The target was a YolD-like protein from Thermoactinomycetaceae, possibly a single domain of it, and the binder was an antibody Fv. All structures and effects described here came from prediction rather than measurement, so real binding may differ.

Target sequence: MNIHKVSDPVQRTFQNHHTSSMFSLEHTIELIDRIQKAYENNSPILLVYRTPFGHRQFCGFVDRIEPDDRTIHLFNGSIKRKIDLTSMVTLELV

Starting design: VH: EVQLQQSGAELVKAGASVKLSCPASGLYIELDKVHWVKQRPEQGLEWIGRILPLWGTAKFDPKFQGKATITADTSSNTAYLQLSSLTSEDTAVYYCAREVDVDLVYWGQGTTLTVSS VL: DIQMTQSSSSFSVSLGDRVTITCKATEDIDDSIAWYQQKPGSAPRLLISGAMPSQTGVPSRFSGSGSGKDYTLSITSLQTEDVATYYCQQLDSSRFTFGGGTKLEIK

Here is the predicted structure of the unmutated complex.
Amino acid sequence: MNIHKVSDPVQRTFQNHHTSSMFSLEHTIELIDRIQKAYENNSPILLVYRTPFGHRQFCGFVDRIEPDDRTIHLFNGSIKRKIDLTSMVTLELV
Amino acid sequence: EVQLQQSGAELVKAGASVKLSCPASGLYIELDKVHWVKQRPEQGLEWIGRILPLWGTAKFDPKFQGKATITADTSSNTAYLQLSSLTSEDTAVYYCAREVDVDLVYWGQGTTLTVSS
Amino acid sequence: DIQMTQSSSSFSVSLGDRVTITCKATEDIDDSIAWYQQKPGSAPRLLISGAMPSQTGVPSRFSGSGSGKDYTLSITSLQTEDVATYYCQQLDSSRFTFGGGTKLEIK
Repeated sequence: MNIHKVSDPVQRTFQNHHTSSMFSLEHTIELIDRIQKAYENNSPILLVYRTPFGHRQFCGFVDRIEPDDRTIHLFNGSIKRKIDLTSMVTLELV
Repeated sequence: EVQLQQSGAELVKAGASVKLSCPASGLYIELDKVHWVKQRPEQGLEWIGRILPLWGTAKFDPKFQGKATITADTSSNTAYLQLSSLTSEDTAVYYCAREVDVDLVYWGQGTTLTVSS
Repeated sequence: DIQMTQSSSSFSVSLGDRVTITCKATEDIDDSIAWYQQKPGSAPRLLISGAMPSQTGVPSRFSGSGSGKDYTLSITSLQTEDVATYYCQQLDSSRFTFGGGTKLEIK
């Protein structure tokens, strides 16, 4: 699975927009990289992300990454969640 | 404020093509997912497809493969739906919608397309 | 592709009723569901994301529930403004599909 398909367009947008969104885009690229490492290492994560109804968090594992959709699927036991990569706020390794 | 202001009503002859526009304000669409949804008179919602503008990639419901083309122009901050070989079955309201996370949160007002014989 | 079926196309309802709208998927969608409300002449409006009991900014009388292939939207004290058509939508794949809709009508 090639997560760089997701990050390359984000990096180009970052370079085209030199202003107030730079830190959030750079942060998103860093989080994408850390997601890939957590997936490869089967490491649990604590993810905070935005939804239309406020921020949420999920503690669990990366089930799959869908670069062509810009999403990840997380799980913790039988609980599963699909999250847009650009909605991520913070990520911690547990 | 985010707004999706769709183009006005269209009356088009069967067999022709049409290109509907969804200019956005209050955002840069290159990082969005923009969806198109069809609703025939007195009928339900049908998902047509979506585009990730920076990736330039679109994905479609199989029943719209070959019928619909979705594009985006990041310089004009506008998404487009092109429909080809129009028939009476294409007479509908067409909505554009923008995701927040994975949900369709911002919706345009819809464009009414009428296909005449 | 995942198909979504809303078995009832319409309900006759009275104000104050408890209403339950069901949606069935052809495959397990892992709670990746959304519910939309649409009033005549307007675009749809997102009500519920996931199979959640309630959502911030949405009246508490609306709640979602379910798992696997079977999901419900519940309204626990129907108000006049709740008369609308309700659609489920699966979000599990990169392709979205809507249910056929369930219209609420005042008797």

The site spanned helices, strands and loops of the target. It included a charged patch (Asp69, Arg70, Asp84), strand lysines (Lys80, Lys82), a nonpolar loop (Pro52, Phe53) and a helical stretch around His17. Below, H: and L: mark the binder's heavy and light chains, numbered sequentially along each, and residues without a prefix belong to the target.

The first step, L:Thr56→Ala/L:Leu91→Met, left predicted affinity about the same as in the starting design. L:Thr56 only grazed Phe53, as did the alanine. Position L:91 hydrogen-bonded to Lys82 through its backbone, which methionine could do equally well. A few contacts elsewhere dropped away, including the salt bridge from L:Asp30 to Lys80. Neither substitution was kept.

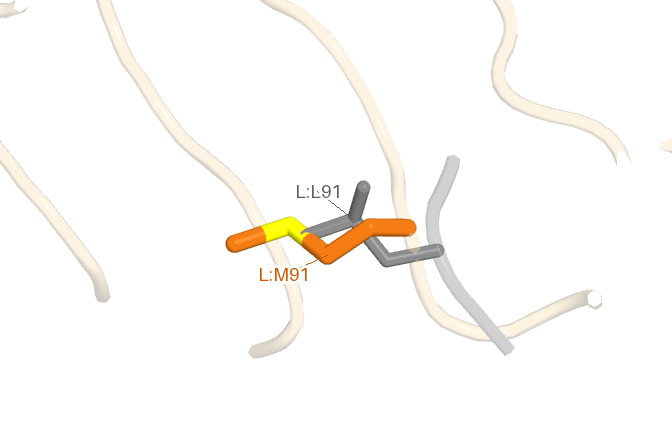
L:Leu91→Met, with the old side chain in gray and the new one in orange; target residues, blue in these close-ups, are too distant to appear here. Each close-up shows one of several predicted models, with close polar atoms joined by dashes; the discussion ignores those that don't recur across predictions.

H:Leu52→Val produced a large predicted loss and was discarded. The leucine, in CDR-H2, had rested against Asp69, whereas the variant could not be placed on the target with confidence. Valine is shorter and branches next to the backbone, so it may have failed to reach the target loop or disturbed the shape of CDR-H2.

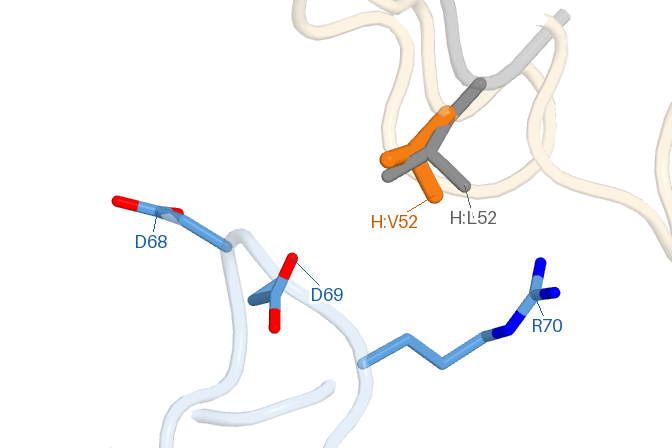
H:Leu52→Val beside target Asp68, Asp69 and Arg70.

With H:Asp103→Asn/L:Ser93→Gly, the design came out level in the prediction, and the starting design stayed. Asparagine lay against Pro52 just as aspartate had, consistent with a contact that needed no charge. Glycine gave up the serine's backbone hydrogen bond to Lys82, and H:Lys33 lost its salt bridge to Asp69. The contacts did not explain why these losses cost so little.

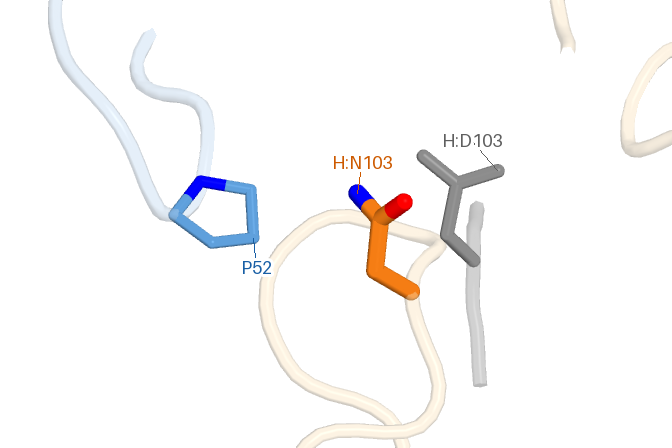
H:Asp103→Asn beside target Pro52.

L:Phe96→Tyr gave a predicted gain and became the best design so far. The phenylalanine in CDR-L3 had only brushed Lys82, while tyrosine hydrogen-bonded to both Asp69 and Lys82. Its hydroxyl can donate and accept hydrogen bonds, which probably suited a spot between an acid and a base while preserving the ring. A salt bridge from L:Asp92 to Arg64 also appeared.

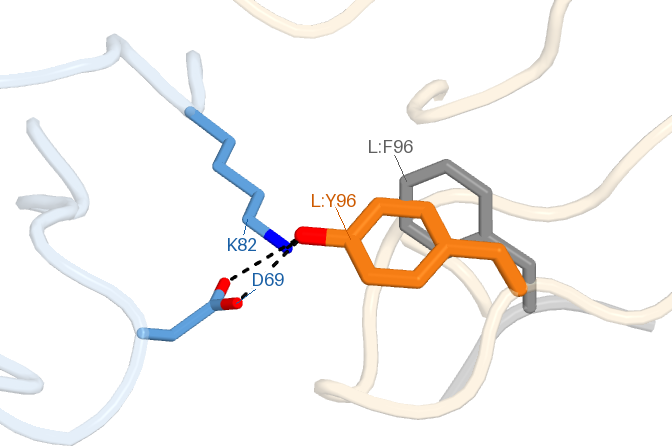
L:Phe96→Tyr with target Asp69 and Lys82.

Predicted affinity fell sharply with H:Arg50→His, which was dropped. The arginine in CDR-H2 had formed a salt bridge with Asp69 and a hydrogen bond to the backbone of Asp68. With histidine, no reliable binding pose emerged. Being shorter and mostly uncharged, it likely could not replace either interaction with this acidic loop.

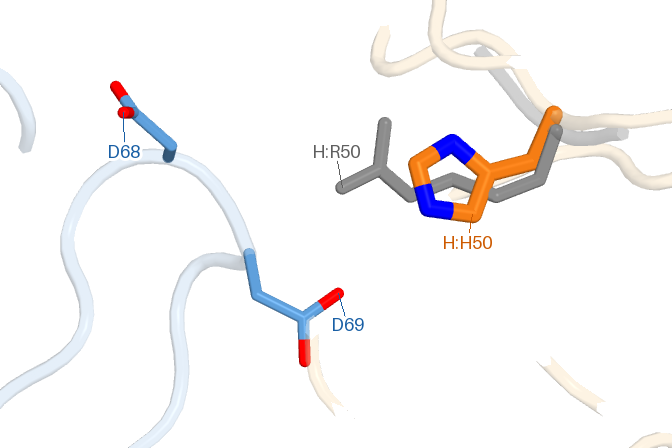
H:Arg50→His laid onto the earlier design's pose, with target Asp68 and Asp69.

The pair H:Lys33→Arg/L:Asp30→Gln came out far behind in the prediction and was not kept. H:Lys33 had formed salt bridges with Asp69 and Asp84 and hydrogen-bonded to the Asp69 backbone, while L:Asp30 had paired with Lys80. The variant's placement was uncertain, and this step alone could not separate the two substitutions.

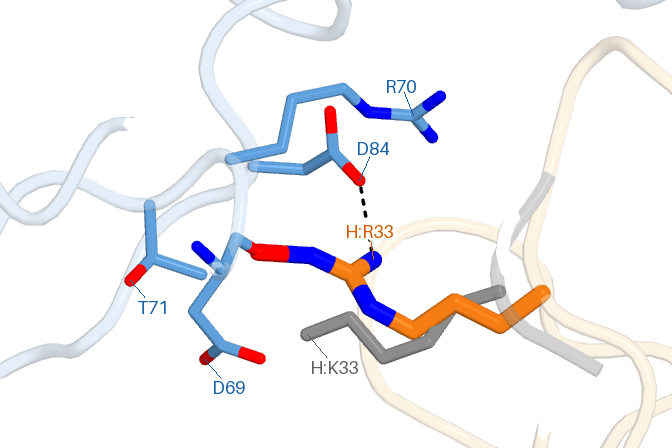
H:Lys33→Arg, from the paired substitution, with target Asp69, Arg70, Thr71 and Asp84.

On its own, H:Lys33→Arg was also expected to reduce affinity greatly, and it too was set aside. Again the complex had no dependable pose, so this substitution was enough to account for the previous loss, leaving the glutamine's effect unknown. Positive charge alone evidently did not suffice. Lysine's compact tip may have fitted between the two aspartates where the broad guanidinium group could not.

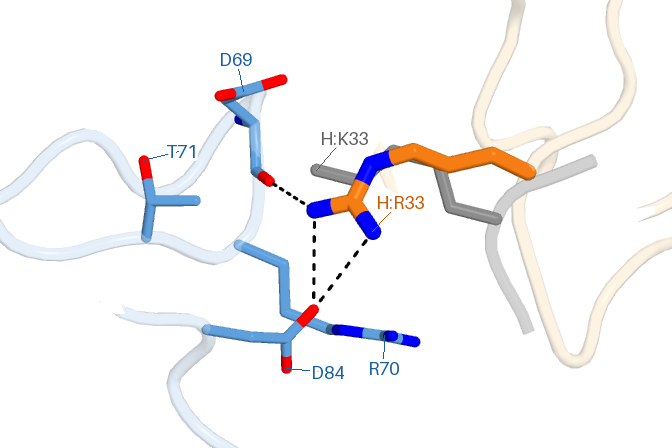
H:Lys33→Arg as a single substitution, with target Asp69, Arg70, Thr71 and Asp84.

The predicted effect of L:Asp30→His was positive, and it joined L:Tyr96 in the best design so far. Histidine in CDR-L1 still lay against Lys80, but without the aspartate's salt bridge. Other contacts vanished too, including H:Tyr28 with His17 and the hydrogen bond from L:Tyr96 to Asp69. A ring can sit well along a lysine's aliphatic stem, but the contacts did not explain the gain.

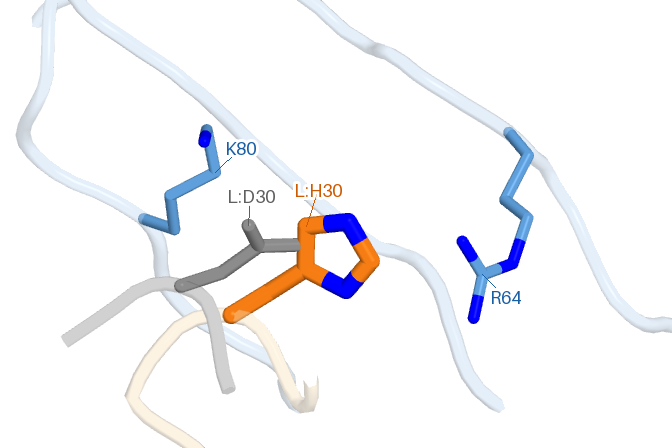
L:Asp30→His with target Arg64 and Lys80.

H:Val102→Leu made no appreciable difference to predicted affinity and was not adopted. Both side chains, in CDR-H3, touched Lys82, Ile83 and Asp84. The binder shifted, and H:Asp101 gained a salt bridge to target Arg50 but lost its hydrogen bond to the Asp84 backbone, while L:Asp92 parted from Arg64. These exchanges may have roughly cancelled.

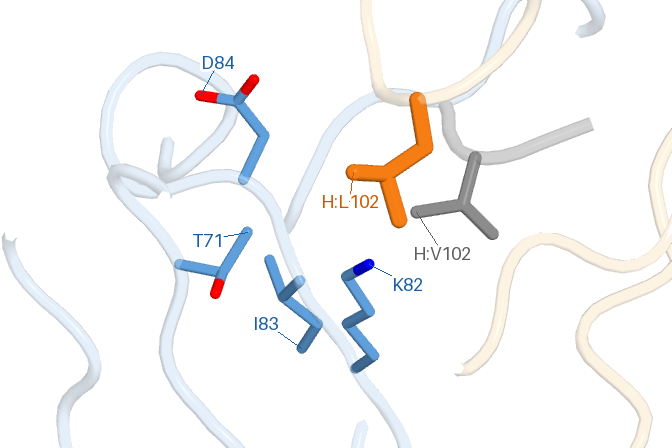
H:Val102→Leu with target Thr71, Lys82, Ile83 and Asp84.

Predicted affinity rose with H:Leu31→Val/L:Asp92→Trp, and both were carried forward. Position H:31 kept its backbone hydrogen bond to Arg70. In CDR-L3, tryptophan traded the salt bridge to Arg64 for packing against His73, Lys80, Arg81 and Lys82, plus a backbone hydrogen bond to Lys82. The pose moved, and H:Val102 lost its contacts. A broad indole suits a surface of long basic side chains, making it a plausible contributor, but neither substitution was tested alone.

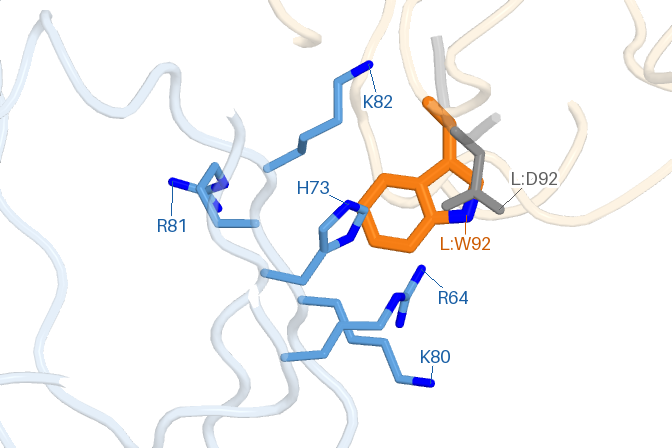
L:Asp92→Trp with target Arg64, His73, Lys80, Arg81 and Lys82.

H:Tyr28→Asp brought neither a predicted gain nor a loss, so the tyrosine stayed. Its ring in CDR-H1 had leaned on His18, whereas aspartate only skimmed Ser21. New contacts from H:Trp55 to Val10 and Phe14, and from the H:Asp32 backbone to Arg70, may have compensated.

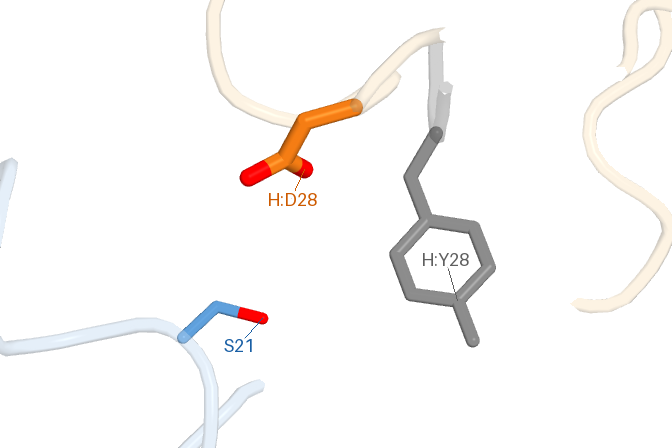
H:Tyr28→Asp near target Ser21, with the old binder laid onto the new pose.

For H:Tyr28→Asp/H:Glu30→Tyr, the predicted effect was neutral, and neither was retained. The pose shifted, and the aspartate now made only glancing contact with Thr13. Neither glutamate nor tyrosine at H:30 engaged the target consistently, suggesting that this stretch of CDR-H1 contributed little.

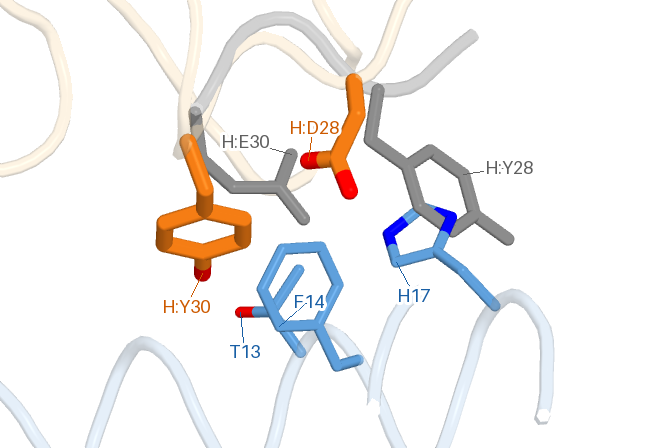
H:Tyr28→Asp/H:Glu30→Tyr near target Thr13, Phe14 and His17, with the old binder laid onto the new pose.

H:Gly26→Val came out even with the best design so far and did not replace it. Glycine had lain at the fringe of Phe14 and His17. The binder moved and valine found no lasting contact, so its extra nonpolar surface apparently went unused.

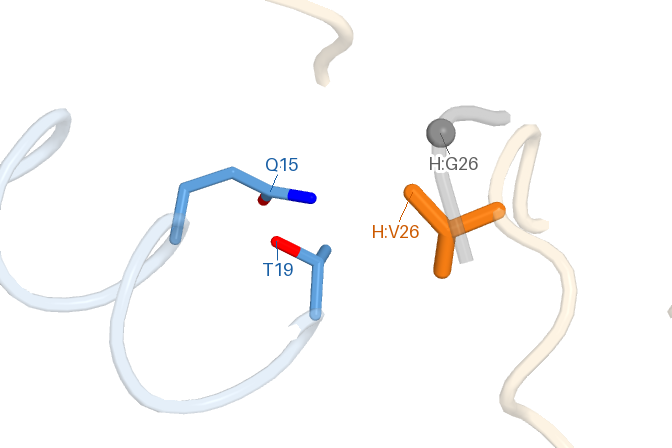
H:Gly26→Val near target Gln15 and Thr19, with the old binder laid onto the new pose.

Predicted affinity held steady with H:Val31→Ile, and valine remained. Isoleucine made the same backbone hydrogen bond to Arg70, as leucine had earlier, so the choice among these side chains seemed to matter little. H:Lys33 came close to the like-charged Arg70 without an evident penalty.

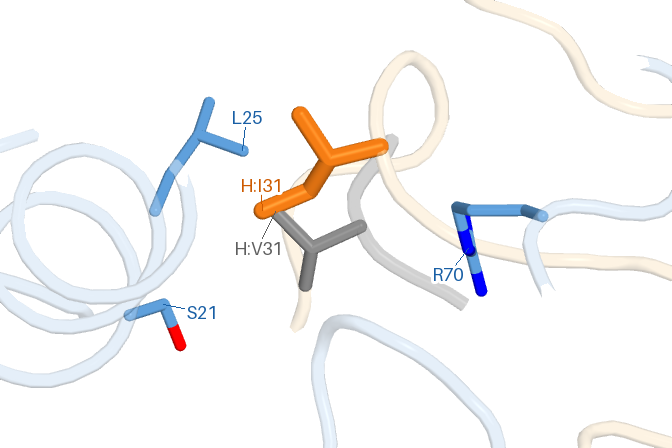
H:Val31→Ile with target Ser21, Leu25 and Arg70.

H:Gly26→Met was not expected to change affinity much and was left out. As with valine, the pose shifted and the faint contact with Phe14 and His17 gave way to nothing stable. Even a long, flexible side chain found no partner from here.

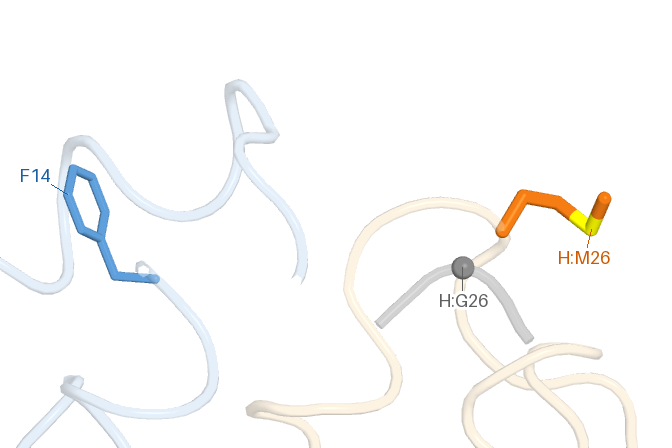
H:Gly26→Met near target Phe14.

The best design overall carried H:Leu31→Val/L:Asp30→His/L:Asp92→Trp/L:Phe96→Tyr. It came out far ahead of the starting design in the prediction, with a confidently modelled interface.

Final design: VH: EVQLQQSGAELVKAGASVKLSCPASGLYIEVDKVHWVKQRPEQGLEWIGRILPLWGTAKFDPKFQGKATITADTSSNTAYLQLSSLTSEDTAVYYCAREVDVDLVYWGQGTTLTVSS VL: DIQMTQSSSSFSVSLGDRVTITCKATEDIHDSIAWYQQKPGSAPRLLISGAMPSQTGVPSRFSGSGSGKDYTLSITSLQTEDVATYYCQQLWSSRYTFGGGTKLEIK

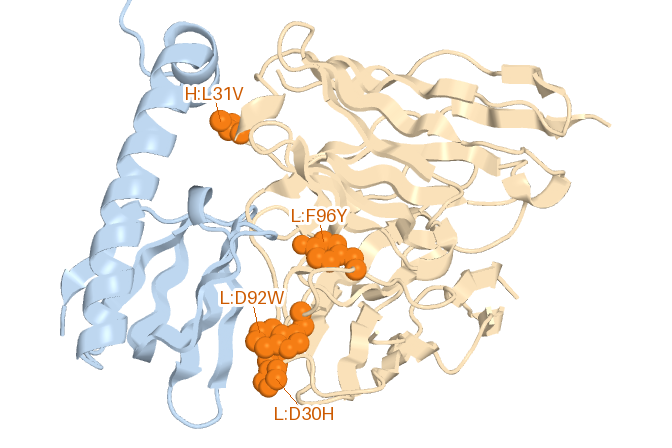
The whole final complex, with the target in pale blue, the binder in pale orange and the side chains that differ from the start as orange spheres.

Against this target, the predictions favored lysine at H:33 between Asp69 and Asp84, arginine at H:50 reaching Asp68 and Asp69, and leucine at H:52 against Asp69 and Arg70. On the light chain they favored rings: histidine at L:30 against Lys80, tryptophan at L:92 across His73 and Lys80 to Lys82 (tested only alongside H:Val31), and tyrosine at L:96, although its hydrogen bonds did not persist in the final model. Backbone hydrogen bonds from L:91 to L:93 held Lys82, and H:Asp101 engaged Asp84 and Ser87. Largely nonpolar side chains, including H:Val100, H:Val105, L:Leu46 and L:Val58, covered Pro52 and Phe53, but these four were never varied.

The predictions argued most strongly against arginine at H:33, histidine at H:50 and valine at H:52, all around Asp69, where even conservative substitutions brought large predicted losses. The substitutions tried at H:26, H:28 and H:30, facing the target's helical stretch, were tolerated but offered no predicted gain.